Design review of a minibinder against a Microbacteriaceae DUF4913 domain-containing protein

Target sequence: MPSADESTGEVVDAGEQKAPPRPKKPKKDDRTLFLEWVALQLSRVEAFGVPVRQKPGWCPEWWKHPEVVERFYVSWKGYLEATKRMQDDRLAQSAWWVQHWDHHARIIFDKTYGPFRACNAAGHLADNNGEPLTIAPEMPPEDVPLI

Starting binder sequence: MSLEEEVRELLREVRREIASAKAASGDPDEWQRVMLKVAETLYEEAREDLAAAERMGEGEGREALLRSAMKKARIAEKLLKRLREYMERRRRQQ

This is the structural model for those sequences.
């Protein structure tokens, strides 16, 4: 029979065998809170739409788009700040919607030019055979004047 | 059935599904916790929309609130269906 320390020593701290070493102590629930916020905000997009003119672009694997992750993250942090400021500034959340979220949403969900433009319900970049939409620039020769 | 009656019926079903999902979750993983929380949030927002609609006279404003409540409730229903399917798959893998 395992000792009383098994439930605390192994399960709590040592149980994450397949995860990489954790970085310096972030708040334990930040990832969960972020994901809850993203899932809720995406449900609102599904229910009420976004300020785009056409059917919104979408990727079921949105996390494979680093720009989208960054825009969601800063939107989440801004939402938290606006919520705190509501006690002293009753327009803070409205400002967040109008000045921050709506602009991110116009970019994120733009079916023509946005990061999801080559994605569909079948998967990430499914409209481009799973291949990245990249510019492959070359460097100028050393002897070309640029100034 | 009126739109208001449809909203009430759907919300009763969503509430029962939320309770069932909570009762069935022994050791929920992150995905389960996130999806359940989102479904609960949408349910509560839809309840607030319905309550506001019940205080209004007939008109476009009342209809808009009822349609908003319906949309939120239907999304919650979809999430709870996905959650049930996920829990079934996880159980079979054990």
């Amino acid at each position: 029979m395992p000792s009383a320390d098994e439930s605390t020593g192994e399960v709590v701290d040592a149980g994450e065998q397949k995860a990489p070493p954790r970085p310096k102590k972030p708040k334990k629930d930040d990832r969960t809170l972020f994901l809850e916020w993203v899932a809720l905000q995406l449900s609102r997009v599904e229910a009420f739409g976004v300020p785009v003119r056409q059917k919104p672009g979408w990727c079921p694997e949105w996390w494979k788009h680093p720009e989208v992750v960054e825009r969601f993250y800063v939107s989440w942090k801004g939402y938290l700040e606006a919520t705190k400021r509501m006690q002293d500034d009753r327009l803070a959340q409205s400002a967040w919607w109008v000045q921050h979220w709506d602009h991110h949403a116009r970019i994120i969900f733009d079916k023509t030019y946005g990061p999801f433009r080559a994605c569909n319900a079948a998967g990430h970049l499914a409209d481009n055979n799973g291949e990245p939409l990249t510019i492959a620039p070359e460097m100028p020769p050393e002897d070309v004047p640029l100034i | 059935m009126s739109l208001e009656e449809e909203v009430r019926e759907l919300l009763r079903e969503v509430r029962r599904e939320i309770a069932s999902a909570k009762a069935a979750s022994g050791d929920p993983d992150e995905w389960q916790r996130v999806m359940l929380k989102v479904a609960e949030t949408l349910y509560e927002e839809a309840r607030e929309d319905l309550a506001a609609a019940e205080r209004m006279g007939e008109g476009e404003g009342r209809e808009a609130l009822l349609r908003s409540a319906m949309k939120k409730a239907r999304i919650a229903e979809k999430l709870l269906k996905r959650l049930r399917e996920y829990m079934e798959r996880r159980r079979r893998q054990q």

The site on the DUF4913 protein was a helical stretch from R31 to F48, with K28 in the preceding loop. It offered nonpolar L35, A39, L40, A47 and F48 among polar T32 and S43 and charged R31, E36, R44 and E46.

In the 94-residue starting binder, V34, K37, V38 and L42 of helix 2 lay against this stretch. Salt bridges joined binder E30 and E45, also in helix 2, to target R31 and R44, and binder K78 in helix 3 to target E46.

All structures here were predicted, and the binding outcomes were computed from them rather than measured. Each mutant was made from, and compared with, the best design so far, called the baseline.

1. Against the target, V38M with S68F made for a worse predicted binder. Binder V38 had rested on target A39 and L40, while S68 had no stable contact, and the mutant could not be placed reliably. The longer methionine may have crowded a spot suited to valine, though the phenylalanine could also have contributed.

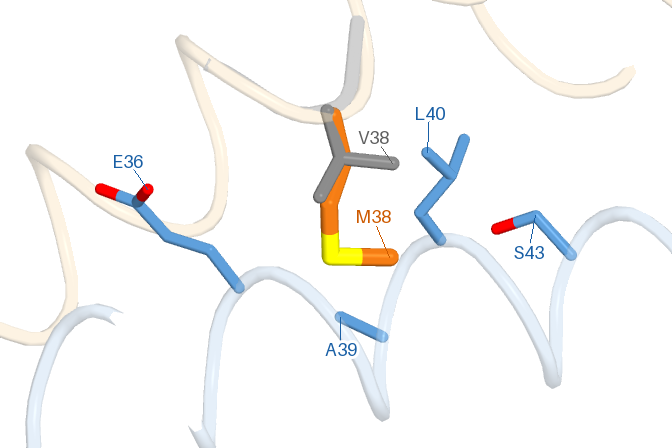
V38M is overlaid on the earlier pose beside target E36, A39, L40 and S43, with the old side chain gray, the new one orange and target residues blue. Throughout, dashed lines are the polar contacts of just the one model drawn; the text follows the consensus of the predictions, so the two can differ.

2. For E45D with S68Y, the computed binding verdict was unfavorable. Binder E45 had formed a salt bridge with target R44, and S68 had no regular partner. No dependable complex emerged. Aspartate keeps the charge but is one carbon shorter, so lost reach is one possible cause and the bulky tyrosine another.

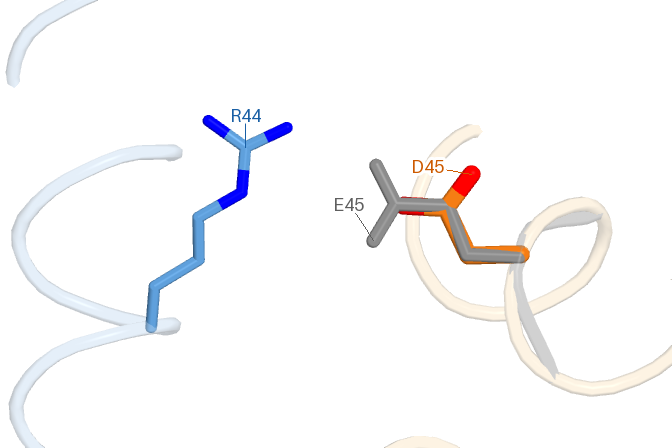
E45D is overlaid on the earlier pose beside target R44.

3. When E30D and I75M were applied, contact with the target was predicted to weaken. Binder E30 had paired with target R31 and leaned on L35, while I75 only grazed S43 and A47. The mutant's placement was uncertain, leaving open whether the shorter acid or the longer, more flexible methionine was responsible.

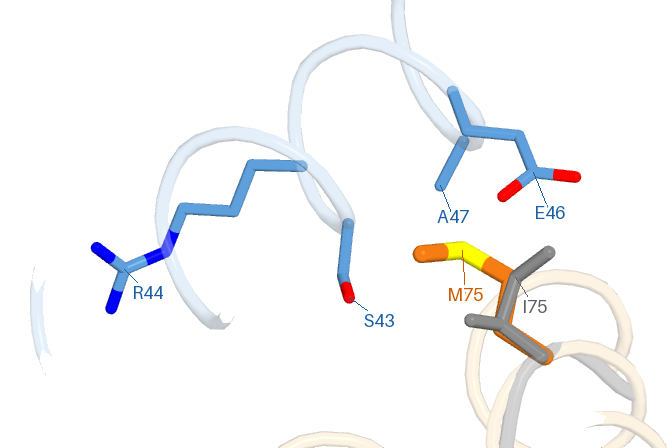
I75M is overlaid on the earlier pose beside target S43, R44, E46 and A47.

4. For this binder, V34T, K37E and K78E together were roughly binding-neutral in the model. T34 kept valine's contacts with target L35 and E36. Binder K37 had rested on E36; E37 sat near that like charge but formed salt bridges with target K25 and K28. Position 78 exchanged its bridge to target E46 for contact with S43. The pose shifted, bringing binder E48 into a salt bridge with target R22, while binder R82 met S43 and hydrogen-bonded to the backbone of target L42. Gains apparently offset losses, and the starting design remained the baseline.

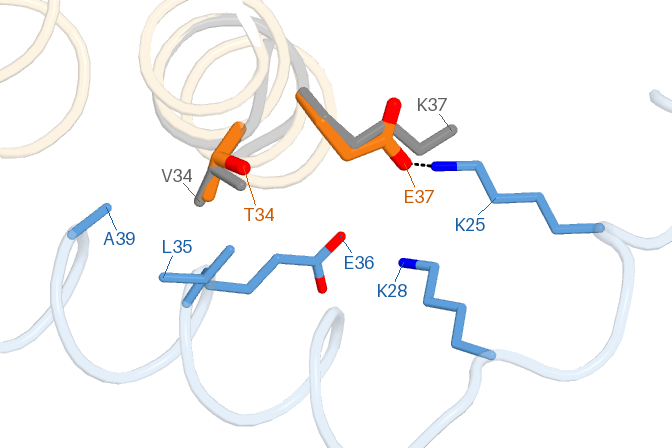
V34T and K37E appear with target K25, K28, L35, E36 and A39, the old binder overlaid on the new pose.

5. E30D with K72V was a predicted loss for binding. Binder K72 had made no lasting contact, whereas E30 had engaged target R31 and L35, and the mutant found no clear binding position. A second setback involving E30D suggested that glutamate's length mattered, although that mutation was never tested alone.

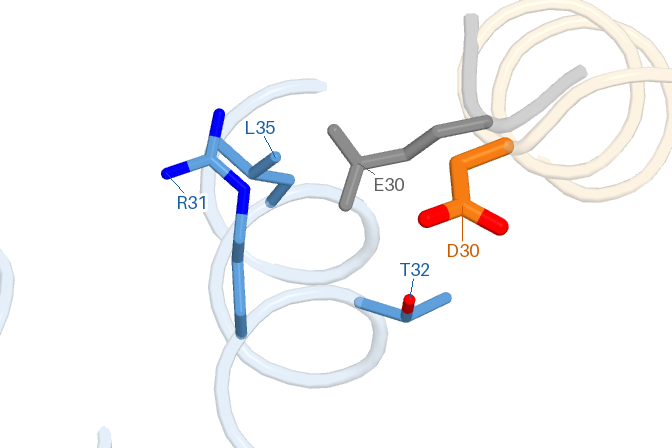
E30D is overlaid on the earlier pose beside target R31, T32 and L35.

6. V34N, T41L and I75F made for a worse binder in the prediction. Binder V34 had covered target L35 and E36, while T41 had brushed L40 and I75 had brushed S43 and A47. The new contacts could not be assigned. Asparagine may have been too polar for its spot, or either larger side chain may have obstructed the approach.

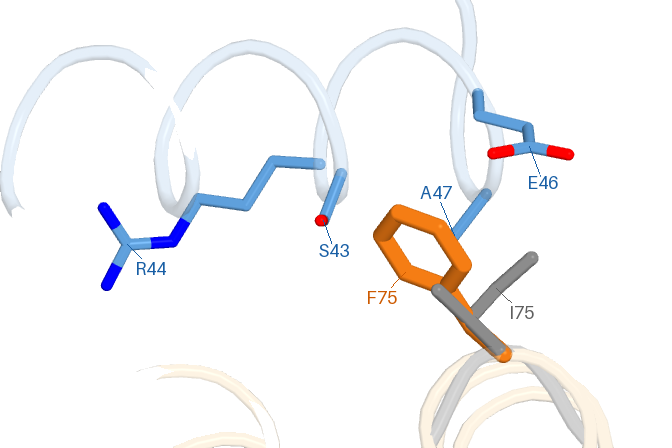
I75F is overlaid on the earlier pose beside target S43, R44, E46 and A47.

7. The modelled verdict on V34A with V38W was unfavorable. These binder valines, one helical turn apart, had together covered target L35, E36, A39 and L40. Shrinking one and greatly enlarging the other plausibly made that surface too uneven, and no reliable pose was obtained.

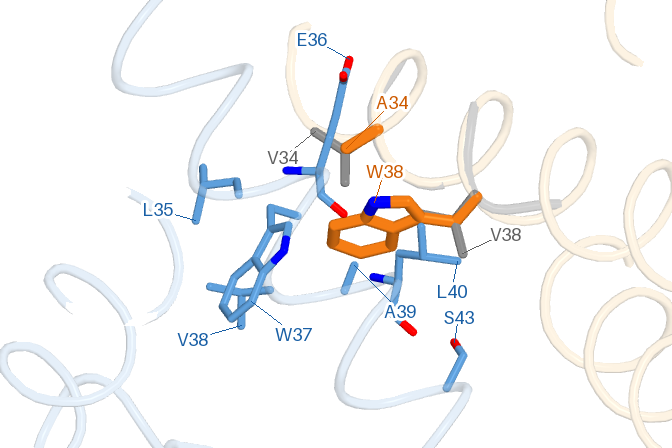
V38W and V34A are overlaid on the earlier pose beside target L35, E36, A39, L40 and S43.

8. With K37R, I75V and L79H applied, contact with the target was expected to strengthen. Where binder I75 had only skimmed target S43 and A47, the smaller V75 settled against S43, E46 and A47. H79 turned leucine's faint contact with S43 into a hydrogen bond. R37 stayed on target E36, though near the like charge of K28. A closer fit of helix 3 was a reasonable explanation, but no single mutation could be credited. All three entered the baseline.

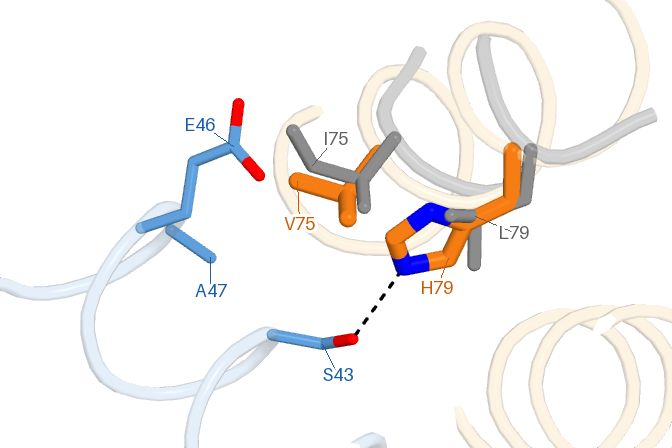
I75V and L79H appear with target S43, E46 and A47.

9. For this binder, K71V with R82F was predicted to hinder binding severely. In the new baseline, binder K71 lay across target A47 and F48, and R82 just reached E46. The mutant had no trustworthy placement. Lysine's long carbon chain can serve as a packing surface, which valine may have been too short to replace, though R82F could have shared the blame.

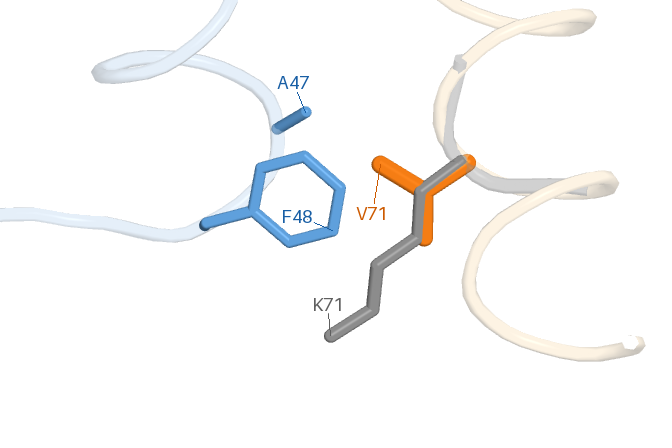
K71V is overlaid on the earlier pose beside target A47 and F48.

10. V34N with K71E was a large computed loss for binding. Binder V34 had sat on target L35 and E36, and K71 on A47 and F48. Both replacements offered less nonpolar surface, so the two ends of the interface may have loosened together. The predicted complex was too uncertain to confirm this.

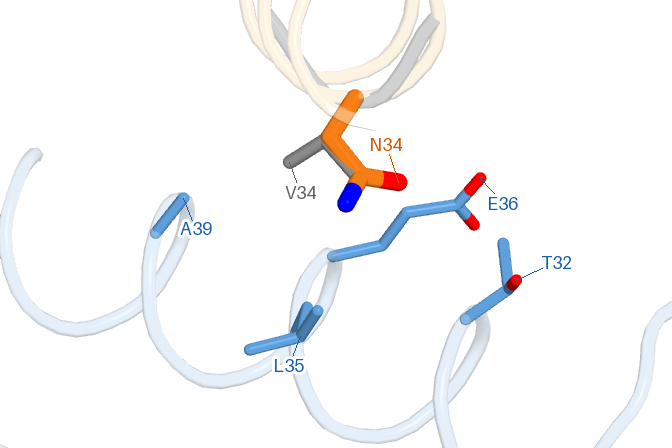
V34N is overlaid on the earlier pose beside target T32, L35, E36 and A39.

11. Against the target, E45K with K78E made for a far worse predicted binder. Binder E45 and K78 had formed salt bridges with target R44 and E46. Reversing both charges probably turned attraction into repulsion, and no convincing pose remained. K78E had been tolerated in mutant 4, but with different accompanying mutations and a shifted pose.

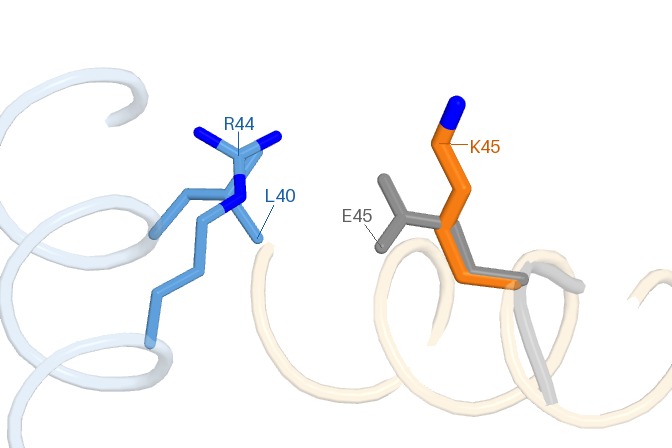
E45K is overlaid on the earlier pose beside target L40 and R44.

12. For V34N with S68A, the predicted verdict was strongly unfavorable. Binder S68 by now lay against target F48, and V34 still covered L35 and E36; the mutant's contacts were unresolved. Every mutant carrying V34N had fared poorly, whereas one carrying threonine had held level, hinting that position 34 favored valine's branched shape.

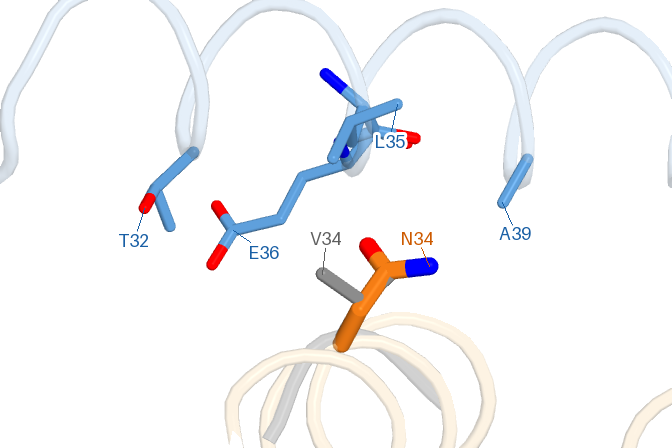
V34N is overlaid on the earlier pose near target T32, L35, E36 and A39.

13. When K72L and R82K were applied, modelled binding strengthened. Binder position 72 touched target F48 both before and after, but leucine offered the aromatic ring an uncharged, wholly nonpolar partner. Position 82 gave up its marginal contact with target E46. Better hydrophobic packing seemed the likelier cause, though the mutations were not separated. Both were carried into the baseline.

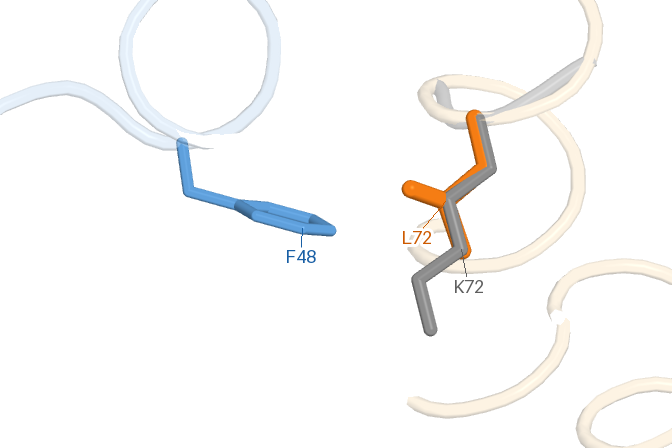
K72L appears with target F48, the old binder overlaid on the new pose.

14. L42F with R90Y greatly hindered predicted binding. Binder L42 had fitted against target L40 and S43, while R90 had no consistent contact. The mutant could not be positioned with confidence. Suspicion fell mainly on the rigid phenylalanine ring, which may have been too bulky for the middle of the interface.

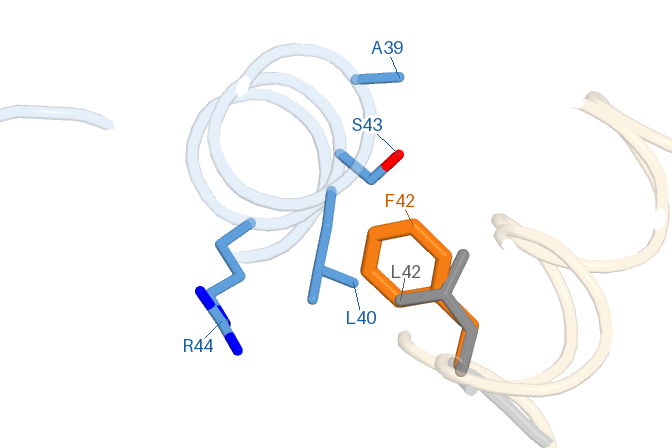
L42F is overlaid on the earlier pose beside target A39, L40, S43 and R44.

15. E30Q, V38S and L72I together were a large loss for modelled binding. Binder E30 had bridged to target R31, hydrogen-bonded to T32 and touched L35. V38 had covered target E36, A39 and L40, and L72 had met F48. With no reliable pose to inspect, the lost charge, the small polar serine and isoleucine's different branching all remained possible causes.

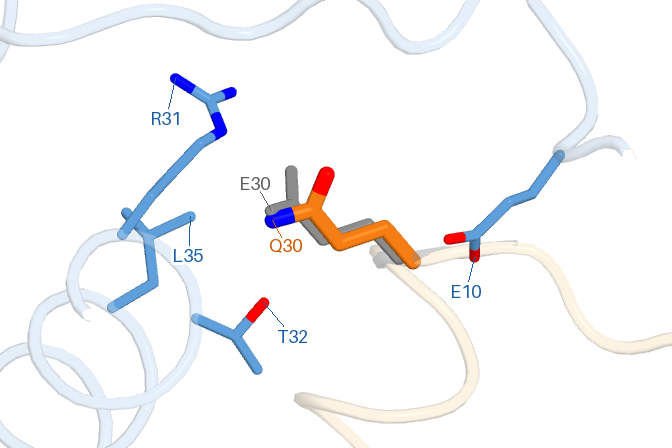
E30Q is overlaid on the earlier pose beside target E10, R31, T32 and L35.

16. Against the target, W31Y with D49A made for a better predicted binder. Neither position, both in binder helix 2, held a stable contact with the target before or after, so the contacts did not explain the gain. Both mutations joined the baseline.

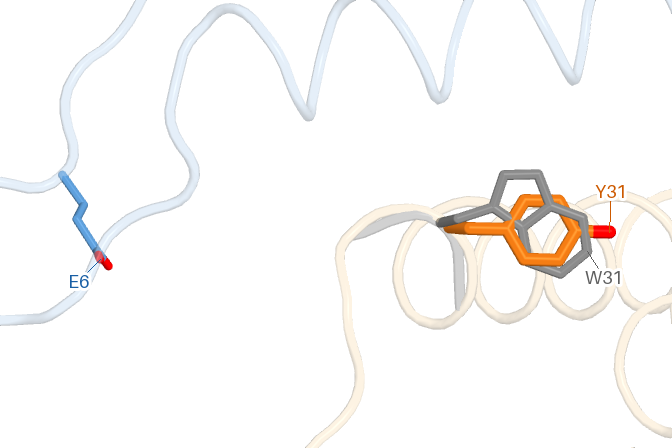
W31Y appears with target E6.

17. The computed verdict on E30W with L42W was strongly unfavorable. Binder W30 kept contact with target L35 but lost the salt bridge to R31. W42 retained leucine's contacts with target L40 and S43, added P2, R44 and F48, and hydrogen-bonded to S43. The pose shifted and binder K82 gained a bridge to target E46, but V34 came off target L35, and R37 and V38 came off E36. The large rings seemed to have made their contacts at the expense of helix 2's close fit. The baseline was kept.

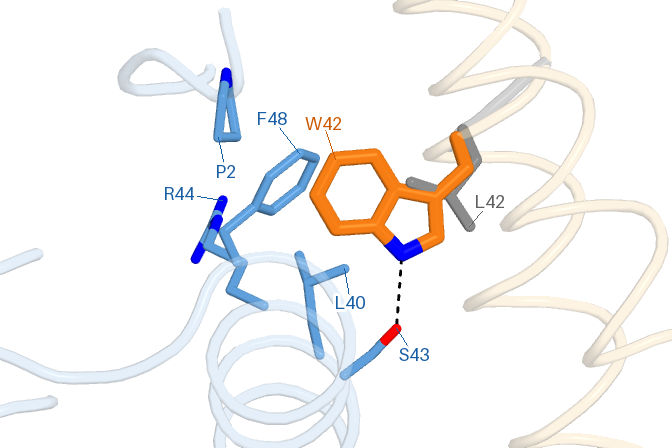
L42W appears with target P2, L40, S43, R44 and F48, the old binder overlaid on the new pose.

The best design was mutant 16, carrying W31Y, K37R, D49A, K72L, I75V, L79H and R82K. Its interface was modelled with confidence, and it was predicted to bind far better than the start.

Final binder sequence: MSLEEEVRELLREVRREIASAKAASGDPDEYQRVMLRVAETLYEEAREALAAAERMGEGEGREALLRSAMKLARVAEKHLKKLREYMERRRRQQ

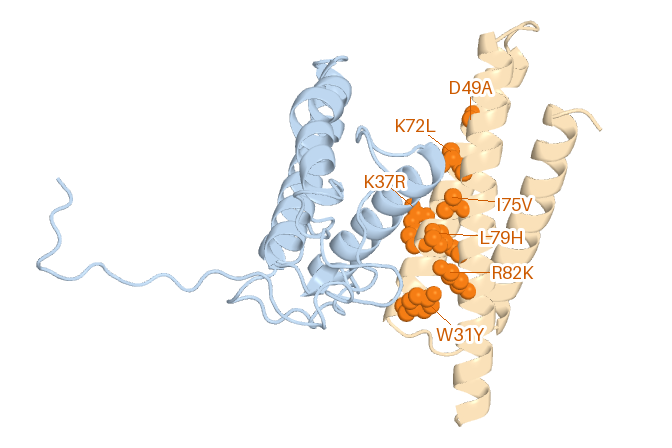
The whole final complex shows the target in pale blue, the binder in pale orange and the side chains that differ from the start as orange spheres.

The predictions favored a binder with modest nonpolar side chains along helix 2: V34 on target L35 and E36, V38 on E36, A39 and L40, and L42 on L40 and S43, supported by R37 on E36 and T41 on L40. They also favored keeping long, complementary charges around that strip, with binder E30 and E45 facing target R31 and R44, and binder K78 facing E46.

On helix 3, the preferred combination was a compact V75 against target S43, E46 and A47, a hydrogen-bonding H79 at S43, and S68, the long chain of K71 and a nonpolar L72 around target F48.

The predictions went against mutants that put larger side chains at binder positions 38, 42 or 75, aromatic rings at 68, asparagine at 34 or serine at 38. They also disfavored those that shortened or removed the acids at 30 and 45, or replaced K71. Every mutant combined mutations, so each of these preferences for a single position remains an inference.